Biochemist: What surface does the binder cover on this target, a 4Fe-4S ferredoxin-type domain-containing protein from Eubacteriales?

The target sequence: MQDYIFATITGQVVFDYERCRQCEGKPCVASCPAGVLKLEGDVPVLAMDAEQVRKGKCTECLACELECHFQGAGGLKIELPIPGLDALMGVK

The starting minibinder: SKDFVEFLKKKLEETISRIPEHPIEDIEGLIIKQLLSLLKILEFSEEEDKKEIKSLIKTFARNVRKIVSKRGSKKIEKIIEYVLDILNN

Predicted starting complex, target first:
Amino acid sequence: MQDYIFATITGQVVFDYERCRQCEGKPCVASCPAGVLKLEGDVPVLAMDAEQVRKGKCTECLACELECHFQGAGGLKIELPIPGLDALMGVK
Amino acid sequence: SKDFVEFLKKKLEETISRIPEHPIEDIEGLIIKQLLSLLKILEFSEEEDKKEIKSLIKTFARNVRKIVSKRGSKKIEKIIEYVLDILNN
């Protein structure tokens, strides 16, 4: 279930808050080099104006998703359009 | 910026150290997404950073290839070949 979404330069970051509430460390917050995330209670939210993030404050580096996967509960996913990916991976 | 380039270097080194700790099936999609997102990062980076970022991407791709060749992921190997071909032109 997608409870919170914000746009980035080419894609979006999507949160499943049910999973995020189960996450103890919230490693996504500390992982971001631009500090675009903060905790609001038990879930992550934007720490700054969404327009700043959409315009490039988030570099789409994937640090937050990777930390969420490795150290968290997996509630954060980044959706990026990657040109040519389907053809490269052999999508039938 | 120089701070972002240093962050990226440290992040990629950390990611490499984590790959052996997980079944390849669990991380394959994330590795592929990371490889392709790095091409976007390079495209949108400032001109003065492009040479170093390109070098970091090549290093990451080669290190991933070393680990993955032992564990067998054709998808990751195909993506690595694609990325390195673009960067080595």

Structural biologist: A largely nonpolar patch of helices and loops, dotted with glutamates, which meets the binder's first, second and fourth helices. Every structure and binding outcome here is computed, with nothing measured.

Biochemist: Round one mutates the binder with K11W and H22W. What do those residues touch?

Structural biologist: K11 hydrogen-bonds to the target's C61 backbone and contacts A63; H22 rests on target F70. Predicted affinity falls. W22 keeps F70, and W11 spreads over target A63, L66 and E67 but loses the hydrogen bond, a possible cost.

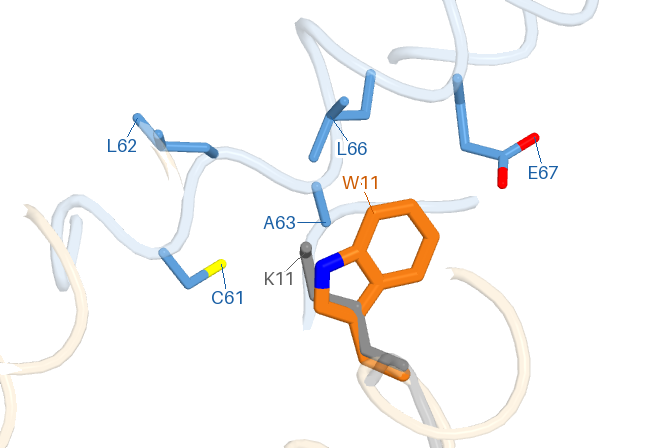
K11W near target C61, A63, L66 and E67, with the old side chain gray, the new orange and target residues blue. These views use one predicted model apiece and draw its polar contacts as dashes; the text goes by what most predictions agree on, which may be fewer bonds.

Biochemist: What about F4Y with D26E?

Structural biologist: F4 lies against target T59, and D26 grazes target H69. The pair is predicted to be beneficial and enters the parent sequence. Y4 adds target P33 and hydrogen-bonds to T59, while the longer E26 hydrogen-bonds to H69. Either could explain the gain.

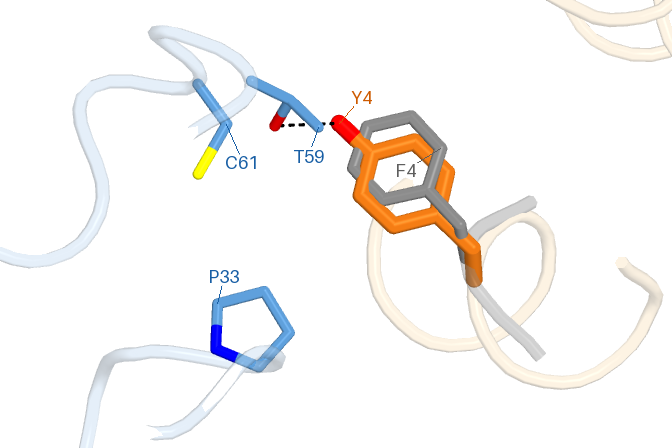
F4Y beside target P33, T59 and C61.

Biochemist: And F7H with K11T?

Structural biologist: F7 covers target P33, C61 and A63, and K11 also touches A63. Computed binding goes down. T11 retains A63 but H7 loses it, and a polar ring may suit this nonpolar spot less.

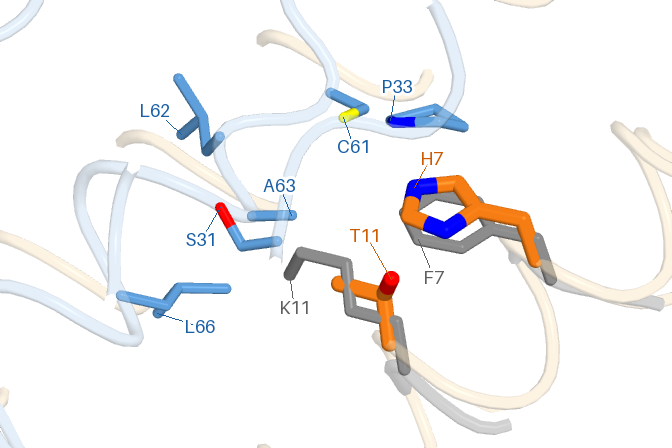
F7H and K11T near target P33, C61 and A63.

Biochemist: How do R18E and K33R fare?

Structural biologist: R18 forms a salt bridge with target E67 and touches F70. K33 bridges to target E65, hydrogen-bonds to the I78 backbone and lies along L62 and L80. The variant is predicted to bind worse. E18 hydrogen-bonds to target Q71 but cannot pair with E67; R33 keeps the polar links but trades both leucines for I82. Either loss could matter.

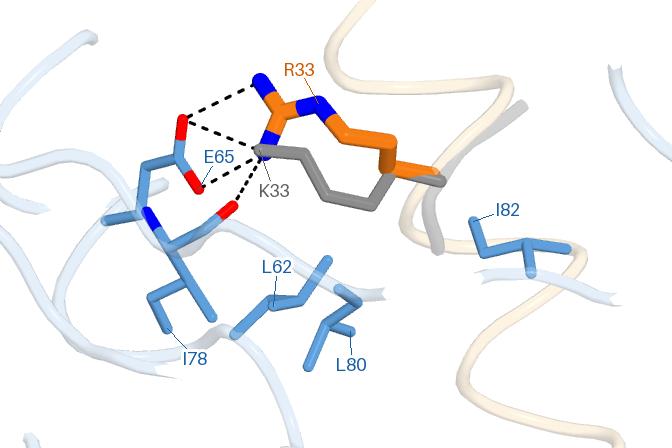
K33R among target L62, E65, I78, L80 and I82.

Biochemist: Round five brings H22M and L30N.

Structural biologist: H22 touches target F70, and L30 nestles against target E65, L66 and H69. Predicted affinity falls sharply. M22 keeps F70. N30 hydrogen-bonds to H69 but leaves E65, and its amide probably replaces leucine's nonpolar bulk poorly.

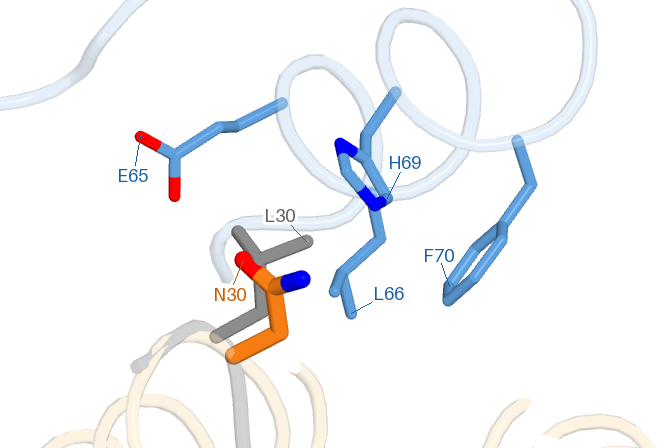
L30N beside target E65, L66 and H69.

Biochemist: What happens with K11H and F44M?

Structural biologist: K11 contacts target A63, and F44 meets target I9 and T10. Computed binding goes up, and both join the parent sequence. H11 adds target L66, whereas M44 keeps only I9. The compact ring may fit well, though the mutations aren't separated.

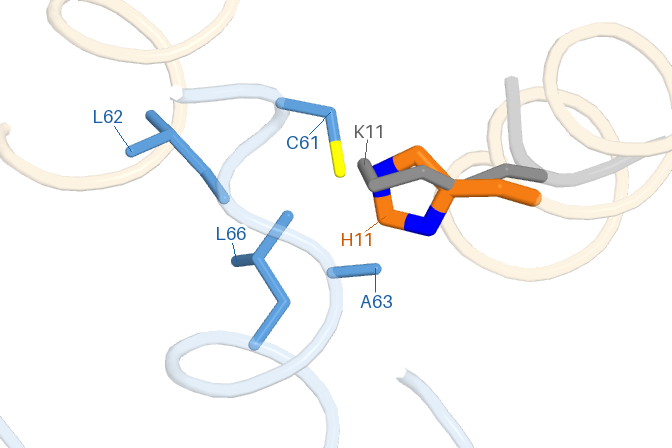
K11H near target A63 and L66.

Biochemist: Next, H22I with Q34I?

Structural biologist: H22 sits on target F70; Q34 touches target L62 and L66 and hydrogen-bonds to the C61 backbone. This is a poorer predicted binder. Both isoleucines preserve the packing, but I34 cannot make that hydrogen bond, and binder E26 loses target H69. Those losses may be responsible.

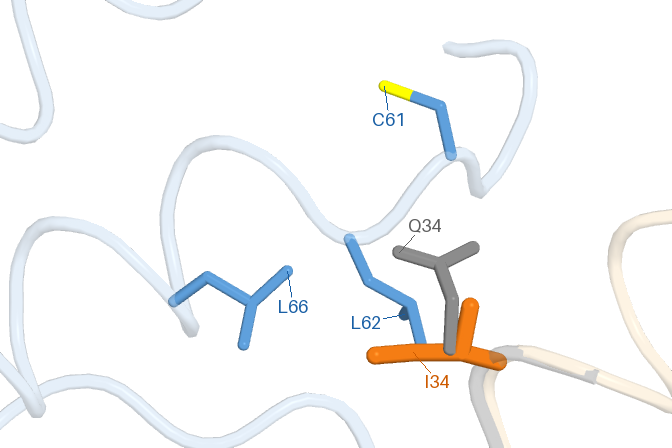
Q34I beside target C61, L62 and L66.

Biochemist: And Y4A with K78P?

Structural biologist: Y4 engages target P33 and T59, while binder K78 leans on target L88. The pair is predicted to be deleterious. A4 has no lasting contact and P78 only brushes L88. Alanine seems too short, and proline may also strain the fourth helix.

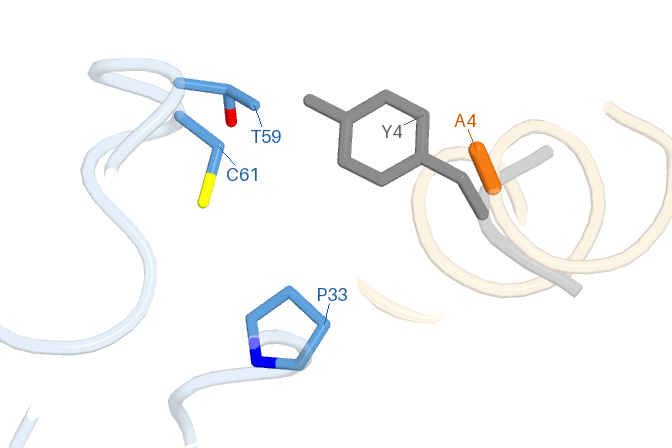
Y4A near target P33 and T59.

Biochemist: Round nine tries H11W and S37M.

Structural biologist: H11 contacts target A63 and L66, and S37 contacts target L62. Computed binding drops steeply. The complex cannot be placed reliably, so crowding by the larger side chains is only a guess.

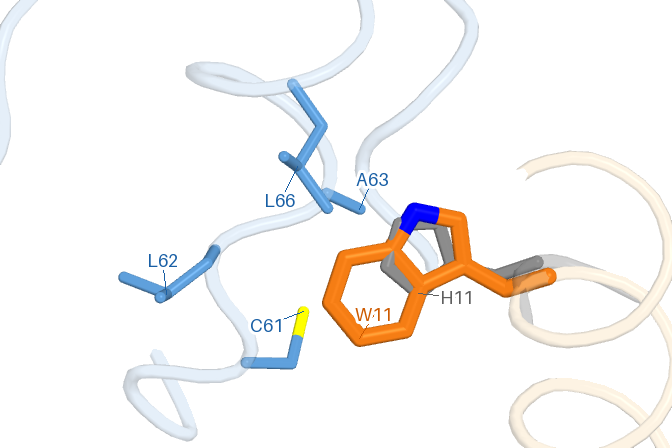
H11W with target A63 and L66.

Biochemist: What of K33L with S37N?

Structural biologist: Both original residues touch target L62, and K33 also holds target E65, I78 and L80. The variant is predicted to bind far worse. L33 packs against target L62, L80 and I82 but forfeits the salt bridge and backbone hydrogen bond. N37 leaves L62 and hydrogen-bonds to the target's E60 backbone. Lysine's charge may matter, as may serine's small size.

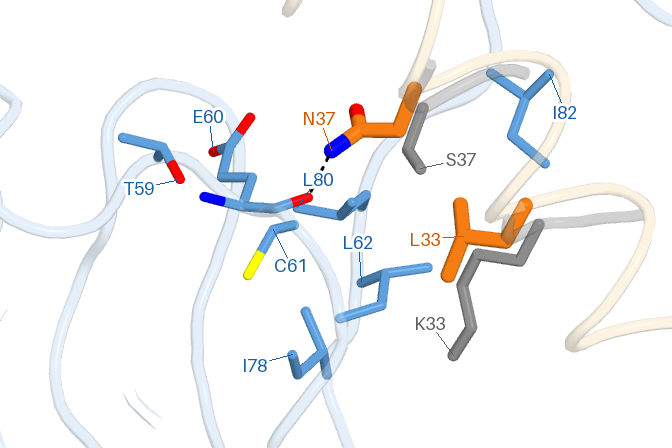
K33L and S37N near target E60, L62, I78 and L80.

Biochemist: How about L36F with K78E?

Structural biologist: L36 touches target I82, and K78 touches target L88. Together they are predicted to be neutral, so the parent sequence stands. F36 keeps I82, while E78 drifts off the target. A gain and a loss could be cancelling, or neither may matter much.

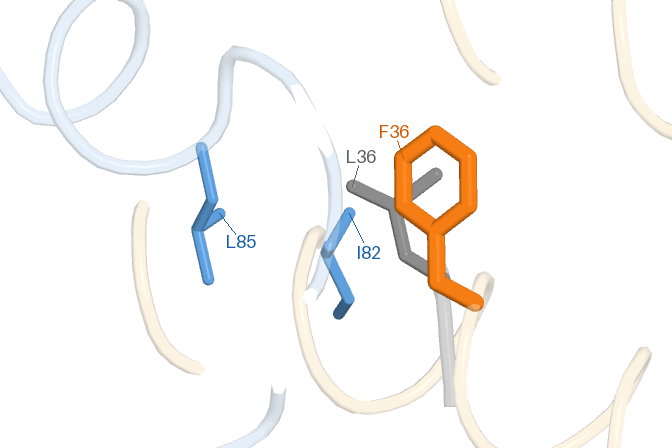
L36F near target I82 and L85.

Biochemist: And L36F with E14T?

Structural biologist: L36 still rests on target I82, and E14 sits near the like-charged target E67. Predicted affinity rises, and the parent sequence takes both. F36 reaches target L85 too, T14 hardly meets E67, and binder R18 regains the salt bridge to E67 that it lost in round six. Less repulsion and broader packing are both plausible reasons.

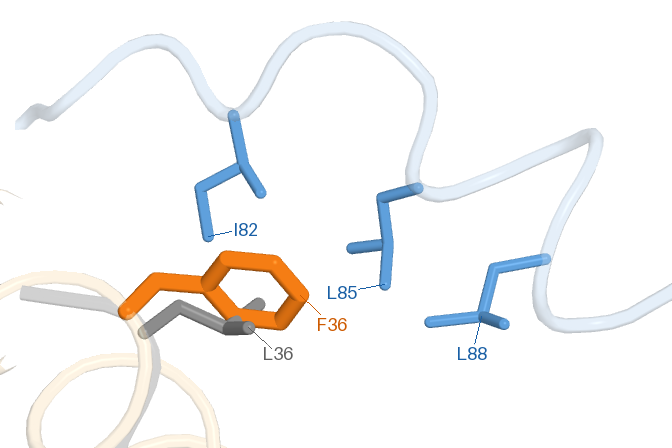
L36F against target I82, L85 and L88.

Biochemist: Round thirteen pairs H11L with L30I.

Structural biologist: H11 meets target A63 and L66; L30 meets target E65, L66 and H69. The result is a poorer predicted binder. L11 keeps its partners, but I30 loses H69, and binder E26 stops hydrogen-bonding there. Leucine's shape may fit position 30 better.

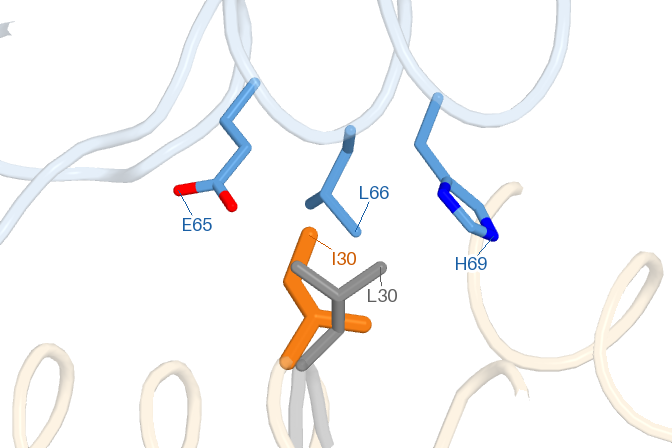
L30I beside target E65, L66 and H69.

Biochemist: What do F7Y and L30K do?

Structural biologist: F7 spans target P33, C61 and A63, and L30 has the same partners as before. Computed binding goes down. K30 gains a salt bridge to target E65, but Y7 retains only P33. Both sites may prefer purely nonpolar side chains.

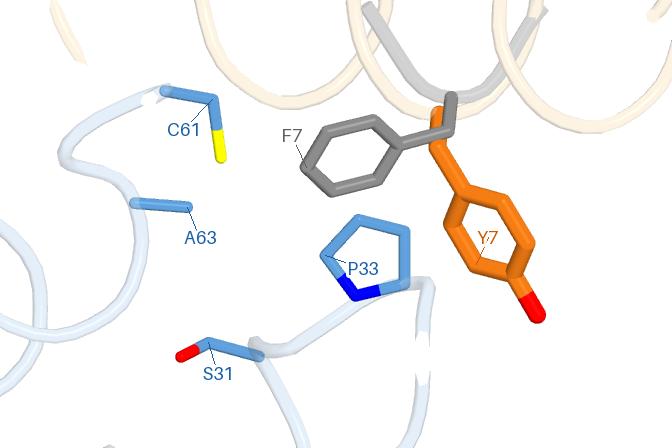
F7Y near target P33, C61 and A63.

Biochemist: Then Y4F with F36V?

Structural biologist: Y4 packs against target P33 and T59, hydrogen-bonding to the latter; F36 covers target I82 and L85. The variant is predicted to bind worse. F4 keeps the packing without the bond, and V36 misses L85, suggesting that the hydroxyl, the larger side chain at 36, or both are useful.

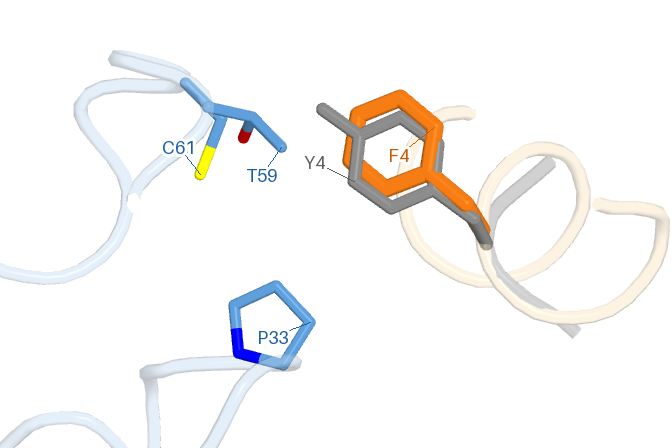
Y4F beside target P33 and T59.

Biochemist: And T15N with I27R?

Structural biologist: T15 skims target L66, while I27 lies on target F70. Predicted affinity falls. N15 settles against L66, but R27 finds no stable partner, and binder L30 loses L66. Giving up nonpolar cover on F70 may contribute.

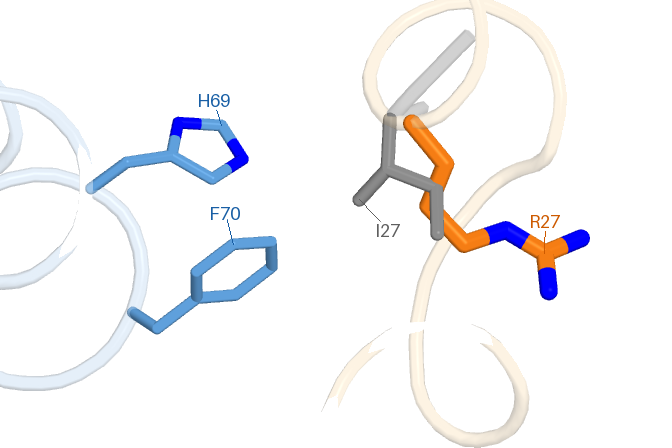
I27R near target H69 and F70.

Biochemist: What about Q34H with L56I?

Structural biologist: Q34 hydrogen-bonds to the target's C61 backbone and touches L62; L56 has no regular target contact. The pair is predicted to be deleterious. I56 stays away too. H34 touches target L62 and L66 but, like isoleucine earlier, lacks the bond, which may be the cost. Binder K33 also slips off target L62 and L80.

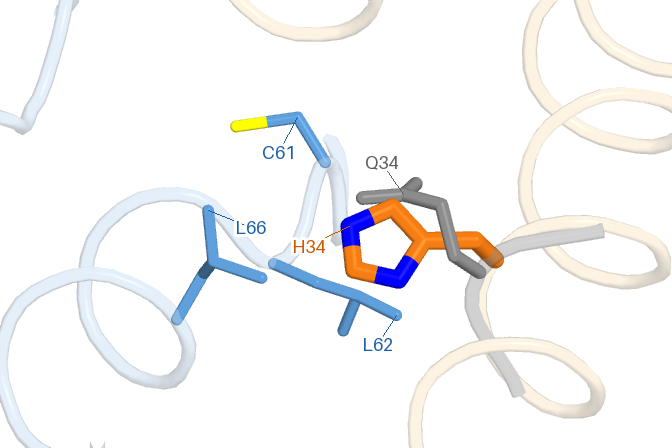
Q34H beside target C61, L62 and L66.

Biochemist: Which design comes out best?

Structural biologist: The parent sequence from round twelve, carrying F4Y, K11H, E14T, D26E, L36F and F44M. It is predicted to bind far better than the start, with a confidently modelled interface.

Its sequence: SKDYVEFLKKHLETTISRIPEHPIEEIEGLIIKQLFSLLKILEMSEEEDKKEIKSLIKTFARNVRKIVSKRGSKKIEKIIEYVLDILNN

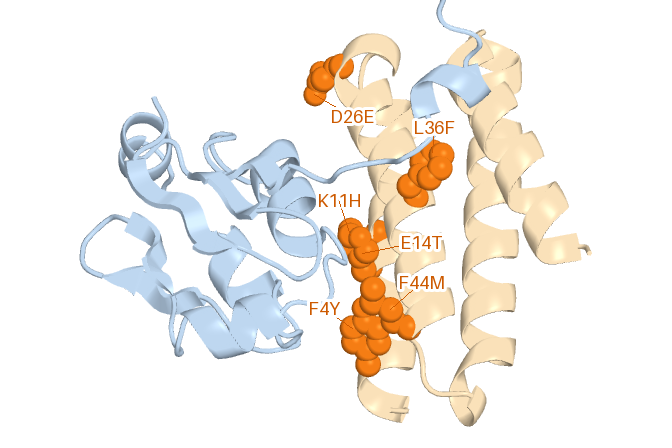
The final complex, target pale blue and binder pale orange, with side chains that differ from the start as orange spheres.

Biochemist: So what does this target want from a binder?

Structural biologist: Because the mutations come in pairs, individual preferences are inferences. The predictions favor nonpolar packing from binder F7 on target P33, C61 and A63, binder L30 on target L66 and H69, binder I27 on target F70, and binder F36 on target I82 and L85. At binder positions 11 and 37, they favor a compact histidine and a small serine.

They also favor well-placed polar groups: binder Y4, E26 and Q34 hydrogen-bonding to target T59, H69 and the C61 backbone, and binder R18 and K33 pairing with target E67 and E65. They disfavor acidic residues facing target E67, polar replacements at binder positions 7, 27 and 30, added bulk at 37, tryptophan at 11, and swaps at 4, 33 or 34 that keep packing but sacrifice a polar link.